A binder for this site on the mannitol-specific phosphotransferase enzyme IIA component from Actinomycetes had to cover nonpolar side chains, spread over loops and helices, while accommodating the charged groups among them. Burying a hydrophobic patch is generally favorable, but taking a neighboring charge out of water without giving it a partner is costly. All structures and outcomes described here were predicted computationally, and none was tested by experiment.

Target sequence: MRDGLLDPRAVLLHESAADRDAAIRRCGQALVDVGAVAPSYVEAMLERERTISTYVGEGVAIPHGTAASKEDVERDAICVVRFPGGVDWDGEPVTLCVGIAAAGDGHVPLLAALADILLDPDRARTLREATEVSQVIKELS

Starting binder, a 75-residue minibinder: MSEEEELKEIIDRKKMYEIMRLITQITALLDEKGENMKEIDKIKKESKKEYKKNPEKLENFIKELNEIKEKVLSQ

Folding the sequences together gives this model.
């Protein structure tokens, strides 16, 4: 994983959201707050979820914008937002969201690399069980 | 549960992970090209159903998805 993709301010371990859209907006706002994306990217993330869910299994989703929204991305970035109480994702409880922003041609490779990490049972367990922001940064750096 | 049963569950889960990984890659490519995702969505739903019912069929989904990925990459 590339250095600098995950700002410590975008690691939020104790969030709650009323529904899937709220969870996606929380991820998008984390990316906005660190200066990685324009606010319009959040709407693109909601649009992208509607085509085919970004749920990847085992309580994990990877919200991201459409390819058309890459102009809203100032730099490649991710956020890690945990929802310990679970968020309903079409009947599946999601406890871990990794929000993704990719500028330019980096979109497909970044999604593939993150999917590899998040679907590895040991690495995903580390991300689900981390109690400190530094543990998440270390796992993804 | 026996060691054999635990190993089978691990193997089946890893196959399901590979299916989801391929789906993620293909949908990113299709989105980039502006193409619809109906075929991939159908495969996603079917693989989830078969995972619980007929996990021996998971390898067929992996083969199908790899063929689709090759096609999308070749345009």
């Amino acid at each position: 994983m590339r250095d600098g993709l995950l700002d410590p301010r975008a690691v939020l371990l104790h969030e709650s959201a009323a529904d899937r859209d709220a969870a996606i907006r929380r991820c998008g706002q984390a990316l906005v707050d660190v200066g990685a994306v324009a606010p319009s990217y959040v709407e693109a993330m909601l649009e992208r979820e509607r085509t085919i869910s970004t749920y990847v299994g085992e309580g994990v989703a990877i919200p991201h914008g459409t390819a058309a929204s890459k102009e809203d991305v100032e730099r490649d970035a991710i956020c890690v937002v945990r929802f310990p109480g679970g968020v309903d994702w079409d009947g599946e409880p999601v406890t871990l969201c990794v929000g993704i922003a990719a500028a330019g041609d980096g979109h497909v490779p970044l999604l593939a690399a993150l999917a590899d990490i998040l679907l590895d049972p040991d690495r995903a367990r580390t991300l689900r069980e981390a109690t400190e922001v530094s543990q998440v940064i270390k796992e993804l750096s | 549960m026996s060691e054999e049963e635990e190993l089978k569950e691990i193997i089946d889960r890893k196959k399901m992970y590979e299916i989801m990984r391929l789906i993620t890659q293909i949908t990113a490519l299709l989105d980039e090209k502006g193409e619809n995702m109906k075929e991939i969505d159908k495969i996603k739903k079917e693989s989830k159903k078969e995972y619980k019912k007929n996990p021996e069929k998971l390898e067929n989904f992996i083969k199908e998805l790899n063929e689709i990925k090759e096609k999308v990459l070749s345009q």

The binder met the target mainly through its first two helices. Each candidate was made from, and compared with, the parent sequence, meaning the best design up to that point. Substitutions were always in the binder, and the contact partners named for them belong to the target.

## Candidate 1: T27N/D31Y/K44S

In helix 1, T27 hydrogen-bonded to the target's R48 and lay against I52, while D31 packed on T66 and A67 and bonded to the A67 backbone. In helix 2, K44 touched I52 and bonded to the backbone of S53 and Y55. Predicted binding was far weaker with the three replaced, and the model could not place the binder reliably. Disturbing several hydrogen bonds at once may have been responsible, though no single substitution could be blamed.

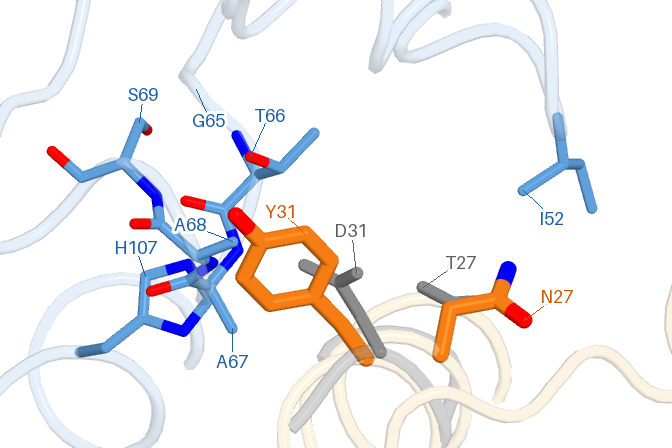
D31Y and T27N laid onto the earlier design's pose near target residues I52, T66 and A67, with old side chains gray, new ones orange and target residues blue. Only one of the repeated predictions is pictured each time, with dashes for its possible hydrogen bonds; the discussion ignores those that don't recur across predictions.

## Candidate 2: E32F

E32, in helix 1, sat close to the like charge of the target's D105. Phenylalanine came out behind in the prediction, with no dependable binding orientation. It removed a possible repulsion, but a rigid aromatic ring may have fitted this partly polar spot poorly.

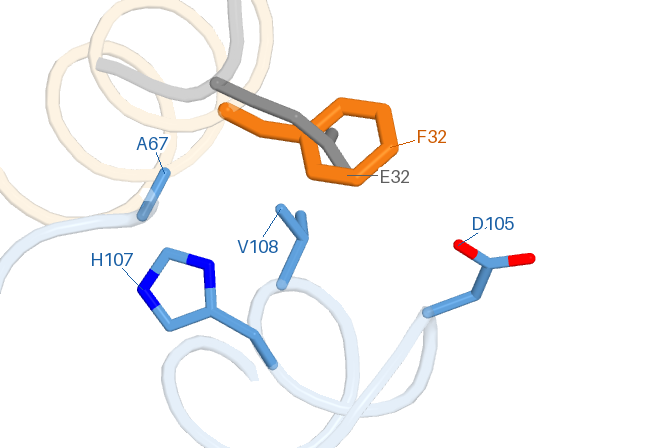
E32F with target residues A67, D105, H107 and V108.

## Candidate 3: I23W

The binder's I23, in helix 1, only grazed the target's I52. The predicted effect of tryptophan was strongly negative. The position of the binder became uncertain, perhaps because the large indole had no room there.

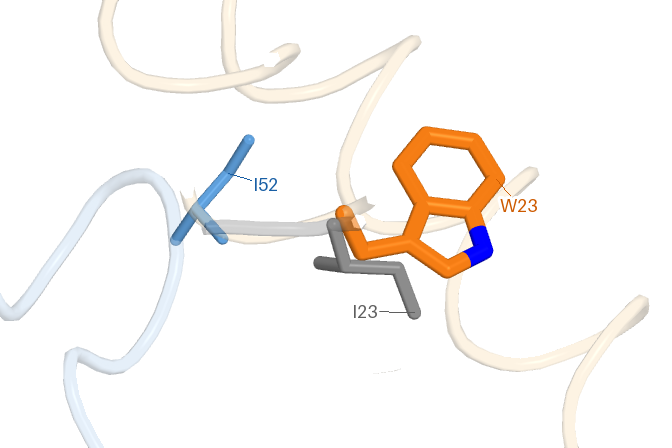
I23W beside the target's I52.

## Candidate 4: D41S

D41 rested on the target's I52 from helix 2. Serine left predicted binding about the same, and the parent sequence was kept. S41 hardly reached I52, but the binder's I40 now packed on it, which may have compensated.

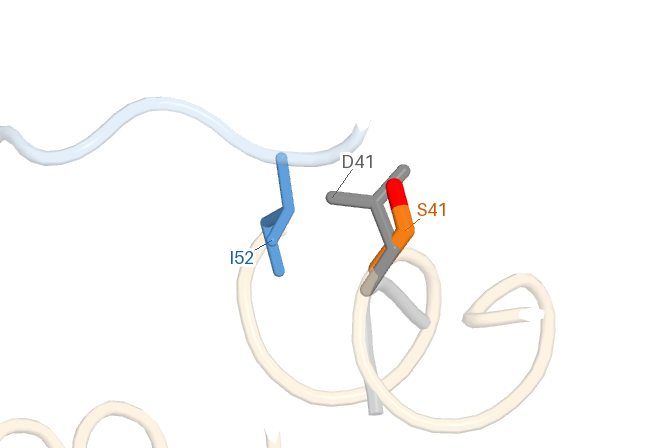
D41S and target residue I52.

## Candidate 5: R21Y/E32R

R21, in helix 1, formed a salt bridge with the target's D116, and E32 lay near D105. This pair was expected to hurt binding. No trustworthy arrangement of the complex emerged. Tyrosine cannot supply a positive charge to D116, a plausible cause, although the two substitutions were not separated.

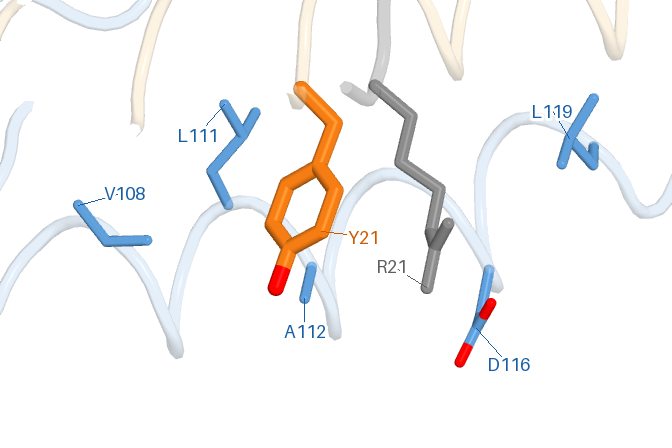
R21Y among target residues A112, D116 and L119.

## Candidate 6: E32Q

This substitution neutralized the glutamate near the target's D105 while preserving its size. The prediction showed essentially no change, so it was not adopted. Q32 made only glancing contact with A67, D105 and V108, suggesting that the neighboring like charges had cost little.

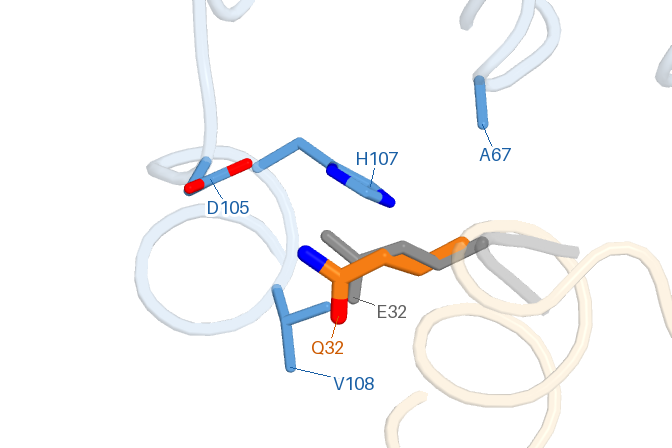
E32Q near target residues A67, D105 and V108.

## Candidate 7: R13Q/Y17F/L29I

Along helix 1, R13 brushed the target's E58, Y17 packed on E58, L119 and P121, and L29 lay on V108. Together the substitutions gave weaker predicted binding. Q13 still only brushed E58, F17 packed on A115 and L119, and I29 had no persistent contact. The binder's I40 gained contact with I52, but that may not have offset the packing lost at positions 17 and 29.

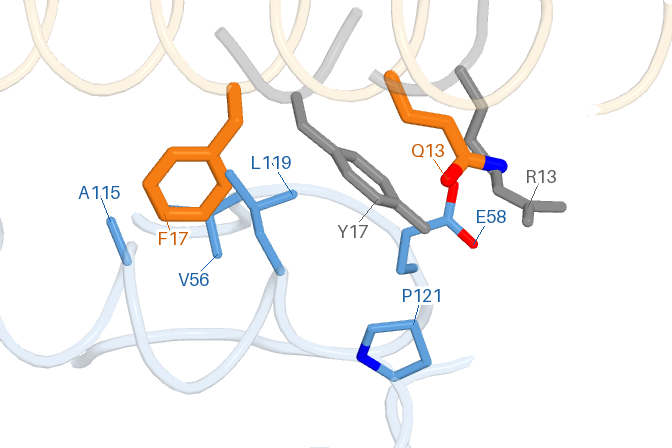
Y17F and R13Q with target residues E58, A115, L119 and P121.

## Candidate 8: Y17W/E32I

Larger or more hydrophobic side chains replaced Y17, which touched the target's E58, L119 and P121, and E32, the neighbor of D105. The candidate came out level in the prediction and was set aside. W17 packed on D116 and L119, I32 on H107, and the binder's I40 on I52. The new contacts apparently did no more than balance the old.

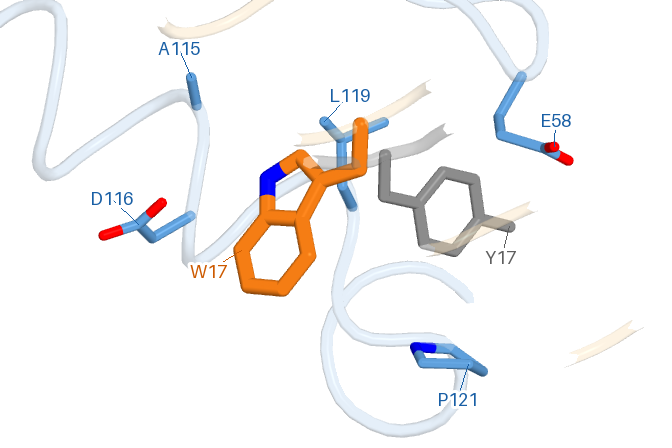
W17, from Y17W, with target residues E58, D116, L119 and P121.

## Candidate 9: Y17Q/E32R/K48R

Alongside Y17, on the target's E58, L119 and P121, and E32, near D105, this candidate altered K48, which formed a salt bridge from helix 2 to E92. The predicted effect was roughly neutral, leaving the parent sequence in place. Q17 hydrogen-bonded to the L119 backbone, and R32 skimmed A67, D105 and V108. The binder's R48 kept the bridge and packed on Y55 and E92. Position 17 thus seemed not to require a ring, at least in this combination.

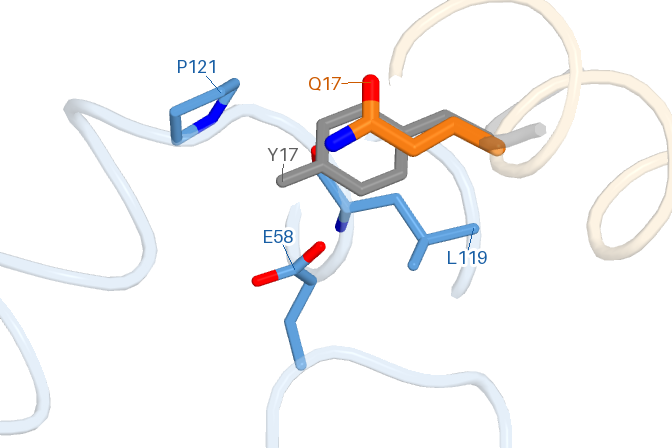
Y17Q facing target residues E58, L119 and P121.

## Candidate 10: Y17R/N60D

Y17 lay on the target's E58, L119 and P121, whereas N60, in helix 3, had no lasting contact with the target. Predicted binding was stronger, and this became the parent sequence. R17 still packed on L119 and P121, and it added a salt bridge to E58 and a hydrogen bond to the L119 backbone. The binder's R13 also paired with E58, while D60 stayed out of contact. Arginine's long stem and charged tip plausibly suited a nonpolar patch beside an acid, although Y17R was not tested without N60D.

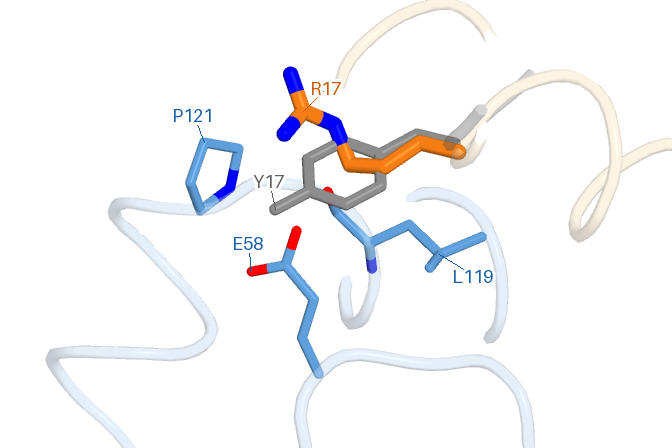
Y17R with E58, L119 and P121 of the target.

## Candidate 11: T24V/K44H/K48L

T24, in helix 1, packed on the target's A115. K44 touched I52 and bonded to the backbone of S53 and Y55, and K48 paired with E92. The combination came out ahead in the prediction and was carried forward as the parent sequence.

V24 packed on I62 and L111. H44 lay on I52 and S53 and kept the Y55 backbone bond, and L48 exchanged the salt bridge for packing on Y55. The binder's R13 and R17 lost their bridges to E58: R13 now touched P121, while R17 left P121 to pair with D116 and pack on D120. Better nonpolar burial, such as valine's methyl replacing threonine's hydroxyl, was a likely reason, but the credit could not be divided.

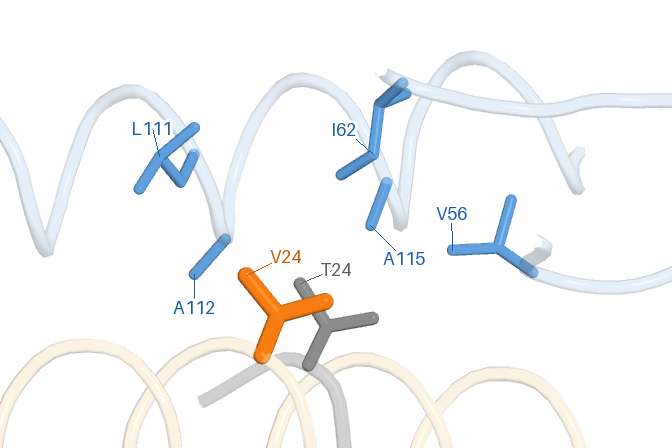
T24V among target residues I62, L111 and A115.

## Candidate 12: E32R/D41Y

In the new parent sequence, E32 packed on and hydrogen-bonded to the target's H107, and D41 rested on I52. These substitutions were expected to hurt considerably, and the model settled on no reliable complex. Since R32 had been tolerated in candidate 9, crowding by tyrosine near I52 was one suspect. Loss of the newer H107 bond was another.

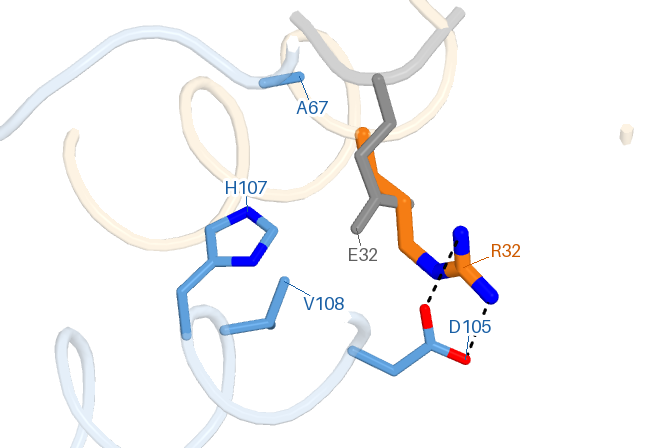
E32R near target residues D105, H107 and V108.

## Candidate 13: H44F/L48A

H44 packed on the target's I52 and S53 and bonded to the Y55 backbone, while L48 lay on Y55. Predicted binding became much weaker. F44 retained only I52, and A48 made no steady contact. The binder also lost R13's contact with P121 and E32's bond to H107. Phenylalanine has no side-chain hydrogen-bonding group and alanine is short, so together they probably loosened the hold on the Y55 loop.

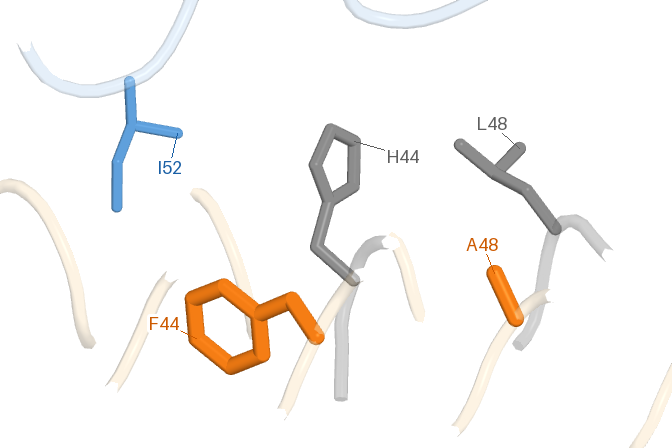
H44F and L48A with the target's I52, the old binder laid onto the new pose.

## Candidate 14: R17Y/Y51R

R17 paired with the target's D116 and packed on L119 and D120. The binder's Y51, in helix 2, barely reached E58. The candidate fell far behind in the prediction. Y17 packed on E58, L118 and L119, R51 formed a salt bridge with E58, and the binder's K52 formed one with E92. R21 gained A115, but the binder's R13, M20 and Q25 lost contact with P121, L119 and V108, respectively. The new bridges apparently could not make up for the disturbance along helix 1.

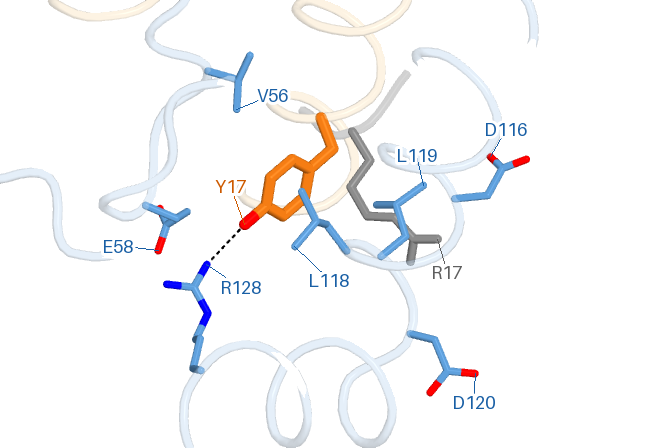
R17Y with target residues E58, D116, L118, L119 and D120.

## Candidate 15: R17L/D31P

This pair replaced R17, the partner of the target's D116, and D31, which packed on T66 and A67 and bonded to the A67 backbone. The predicted effect was negative and large. The binder shifted, with L17 touching only L119 and P31 holding no steady contact. Its V24, Q25 and E32 also lost their interactions with I62, A112 and H107. Proline may have distorted helix 1, on top of the loss of polar contacts at both positions.

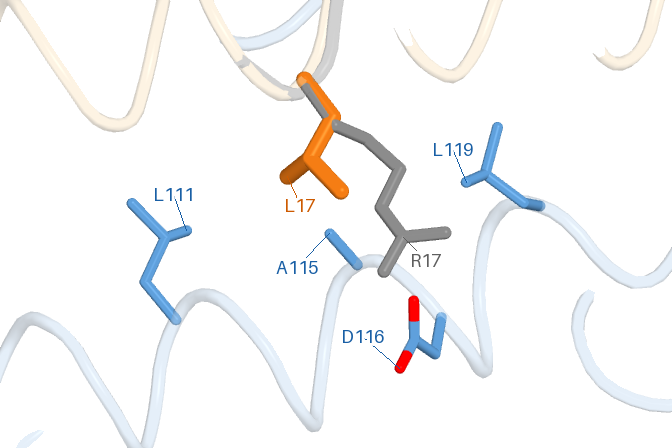
R17L near target residues D116 and L119, the old binder laid onto the new pose.

## Candidate 16: R13H

R13 packed on the target's P121. Histidine made no appreciable difference to predicted binding and was not retained. H13 kept the same contact, suggesting that arginine's charge mattered little there in this parent sequence.

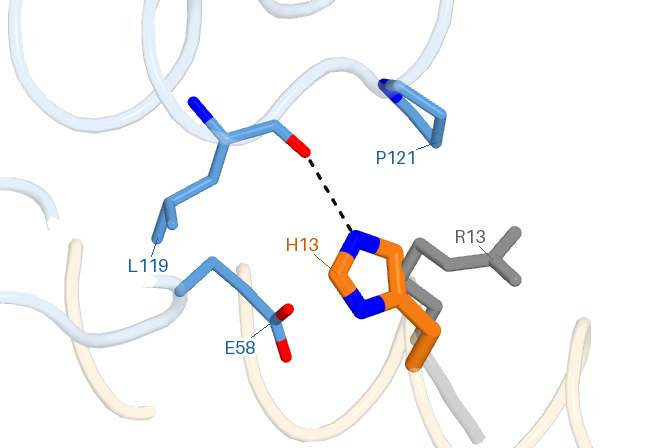
R13H with target residues E58, L119 and P121.

## Candidate 17: A28D/Y51W

A28, in helix 1, sat against the target's V108, and the binder's Y51 grazed E58. Binding was predicted to be far weaker. D28 formed a salt bridge with the target's R48 and hydrogen-bonded to H64, while W51 still only grazed E58. R17 traded its D116 bridge for an L119 backbone bond, and the binder's Q25 and D31 lost packing on A112 and T66. Putting a carboxylate into a close nonpolar contact may have cost more than its new partners repaid, though tryptophan could have contributed.

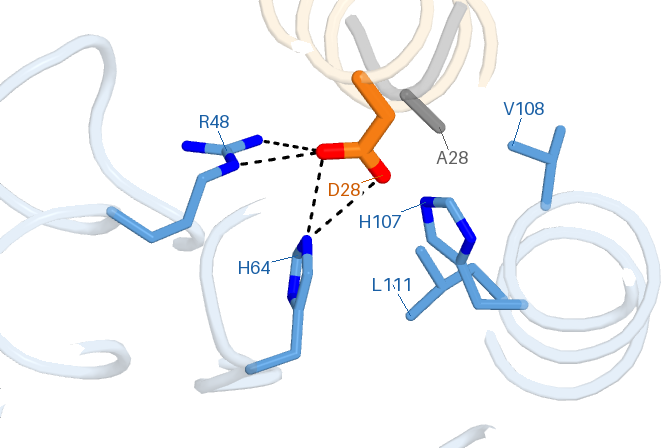
A28D among target residues R48, H64 and V108.

## Candidate 18: R21E

R21 now packed on the target's A112 and D116. Reversing its charge was expected to hurt a great deal. E21 still lay against D116, bringing two carboxylates together, and their repulsion was the likely cause.

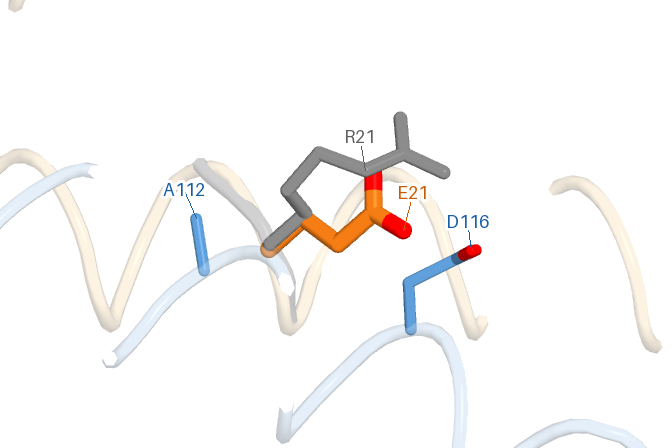
R21E beside target residues A112 and D116.

## Candidate 19: I40M

I40, in helix 2, packed on the target's I52. Methionine had a positive predicted effect and was kept. M40 itself scarcely touched I52. Farther away, R17 returned to E58 and P121, leaving D116 and D120, and R13 lost contact with P121. The local contacts did not explain the gain.

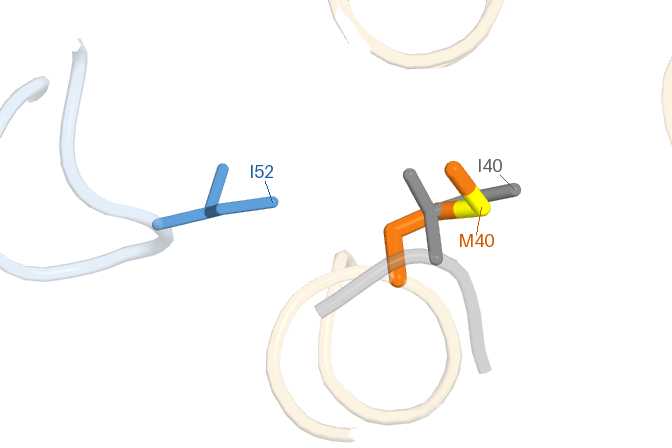
I40M next to the target's I52.

## What the predictions favored

Candidate 19 was the best design overall, carrying Y17R/T24V/I40M/K44H/K48L/N60D. Its interface was modelled with confidence, and its predicted binding was far stronger than that of the starting binder.

Final sequence: MSEEEELKEIIDRKKMREIMRLIVQITALLDEKGENMKEMDKIHKESLKEYKKNPEKLEDFIKELNEIKEKVLSQ

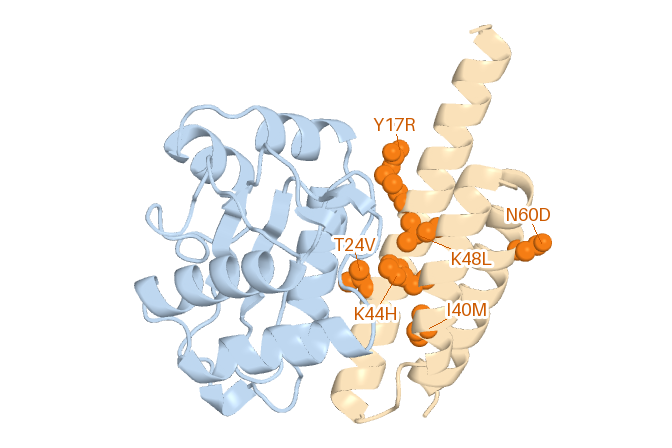
The whole final complex, with the target pale blue, the binder pale orange and the side chains that differ from the start as orange spheres.

The predictions favored a helix 1 with positive charges beside a nonpolar face. The binder's R17 paired with the target's E58 while packing on L119 and P121, and R21 paired with D116. Hydrophobic side chains covered the middle of the site: M20 on V56 and L119, V24 on I62, L111 and A115, and A28 and L29 on V108. Polar D31 bonded to the A67 backbone.

The target's loop from I52 to Y55 provided the other foothold. The binder's T27, M37 and D41 surrounded I52, H44 combined packing with a bond to the Y55 backbone, and L48 covered the Y55 side chain. Methionine was preferred to isoleucine at position 40, for unclear reasons. Binder positions 13 and 32 tolerated some variation.

Single substitutions argued against an acid at binder position 21, tryptophan at 23 and phenylalanine at 32. Combined substitutions gave less direct warnings against an acid at 28, proline at 31, tyrosine at 41, and giving up the hydrogen bond at 44 along with the packing at 48. New salt bridges did not rescue predicted binding when existing contacts along helix 1 were lost.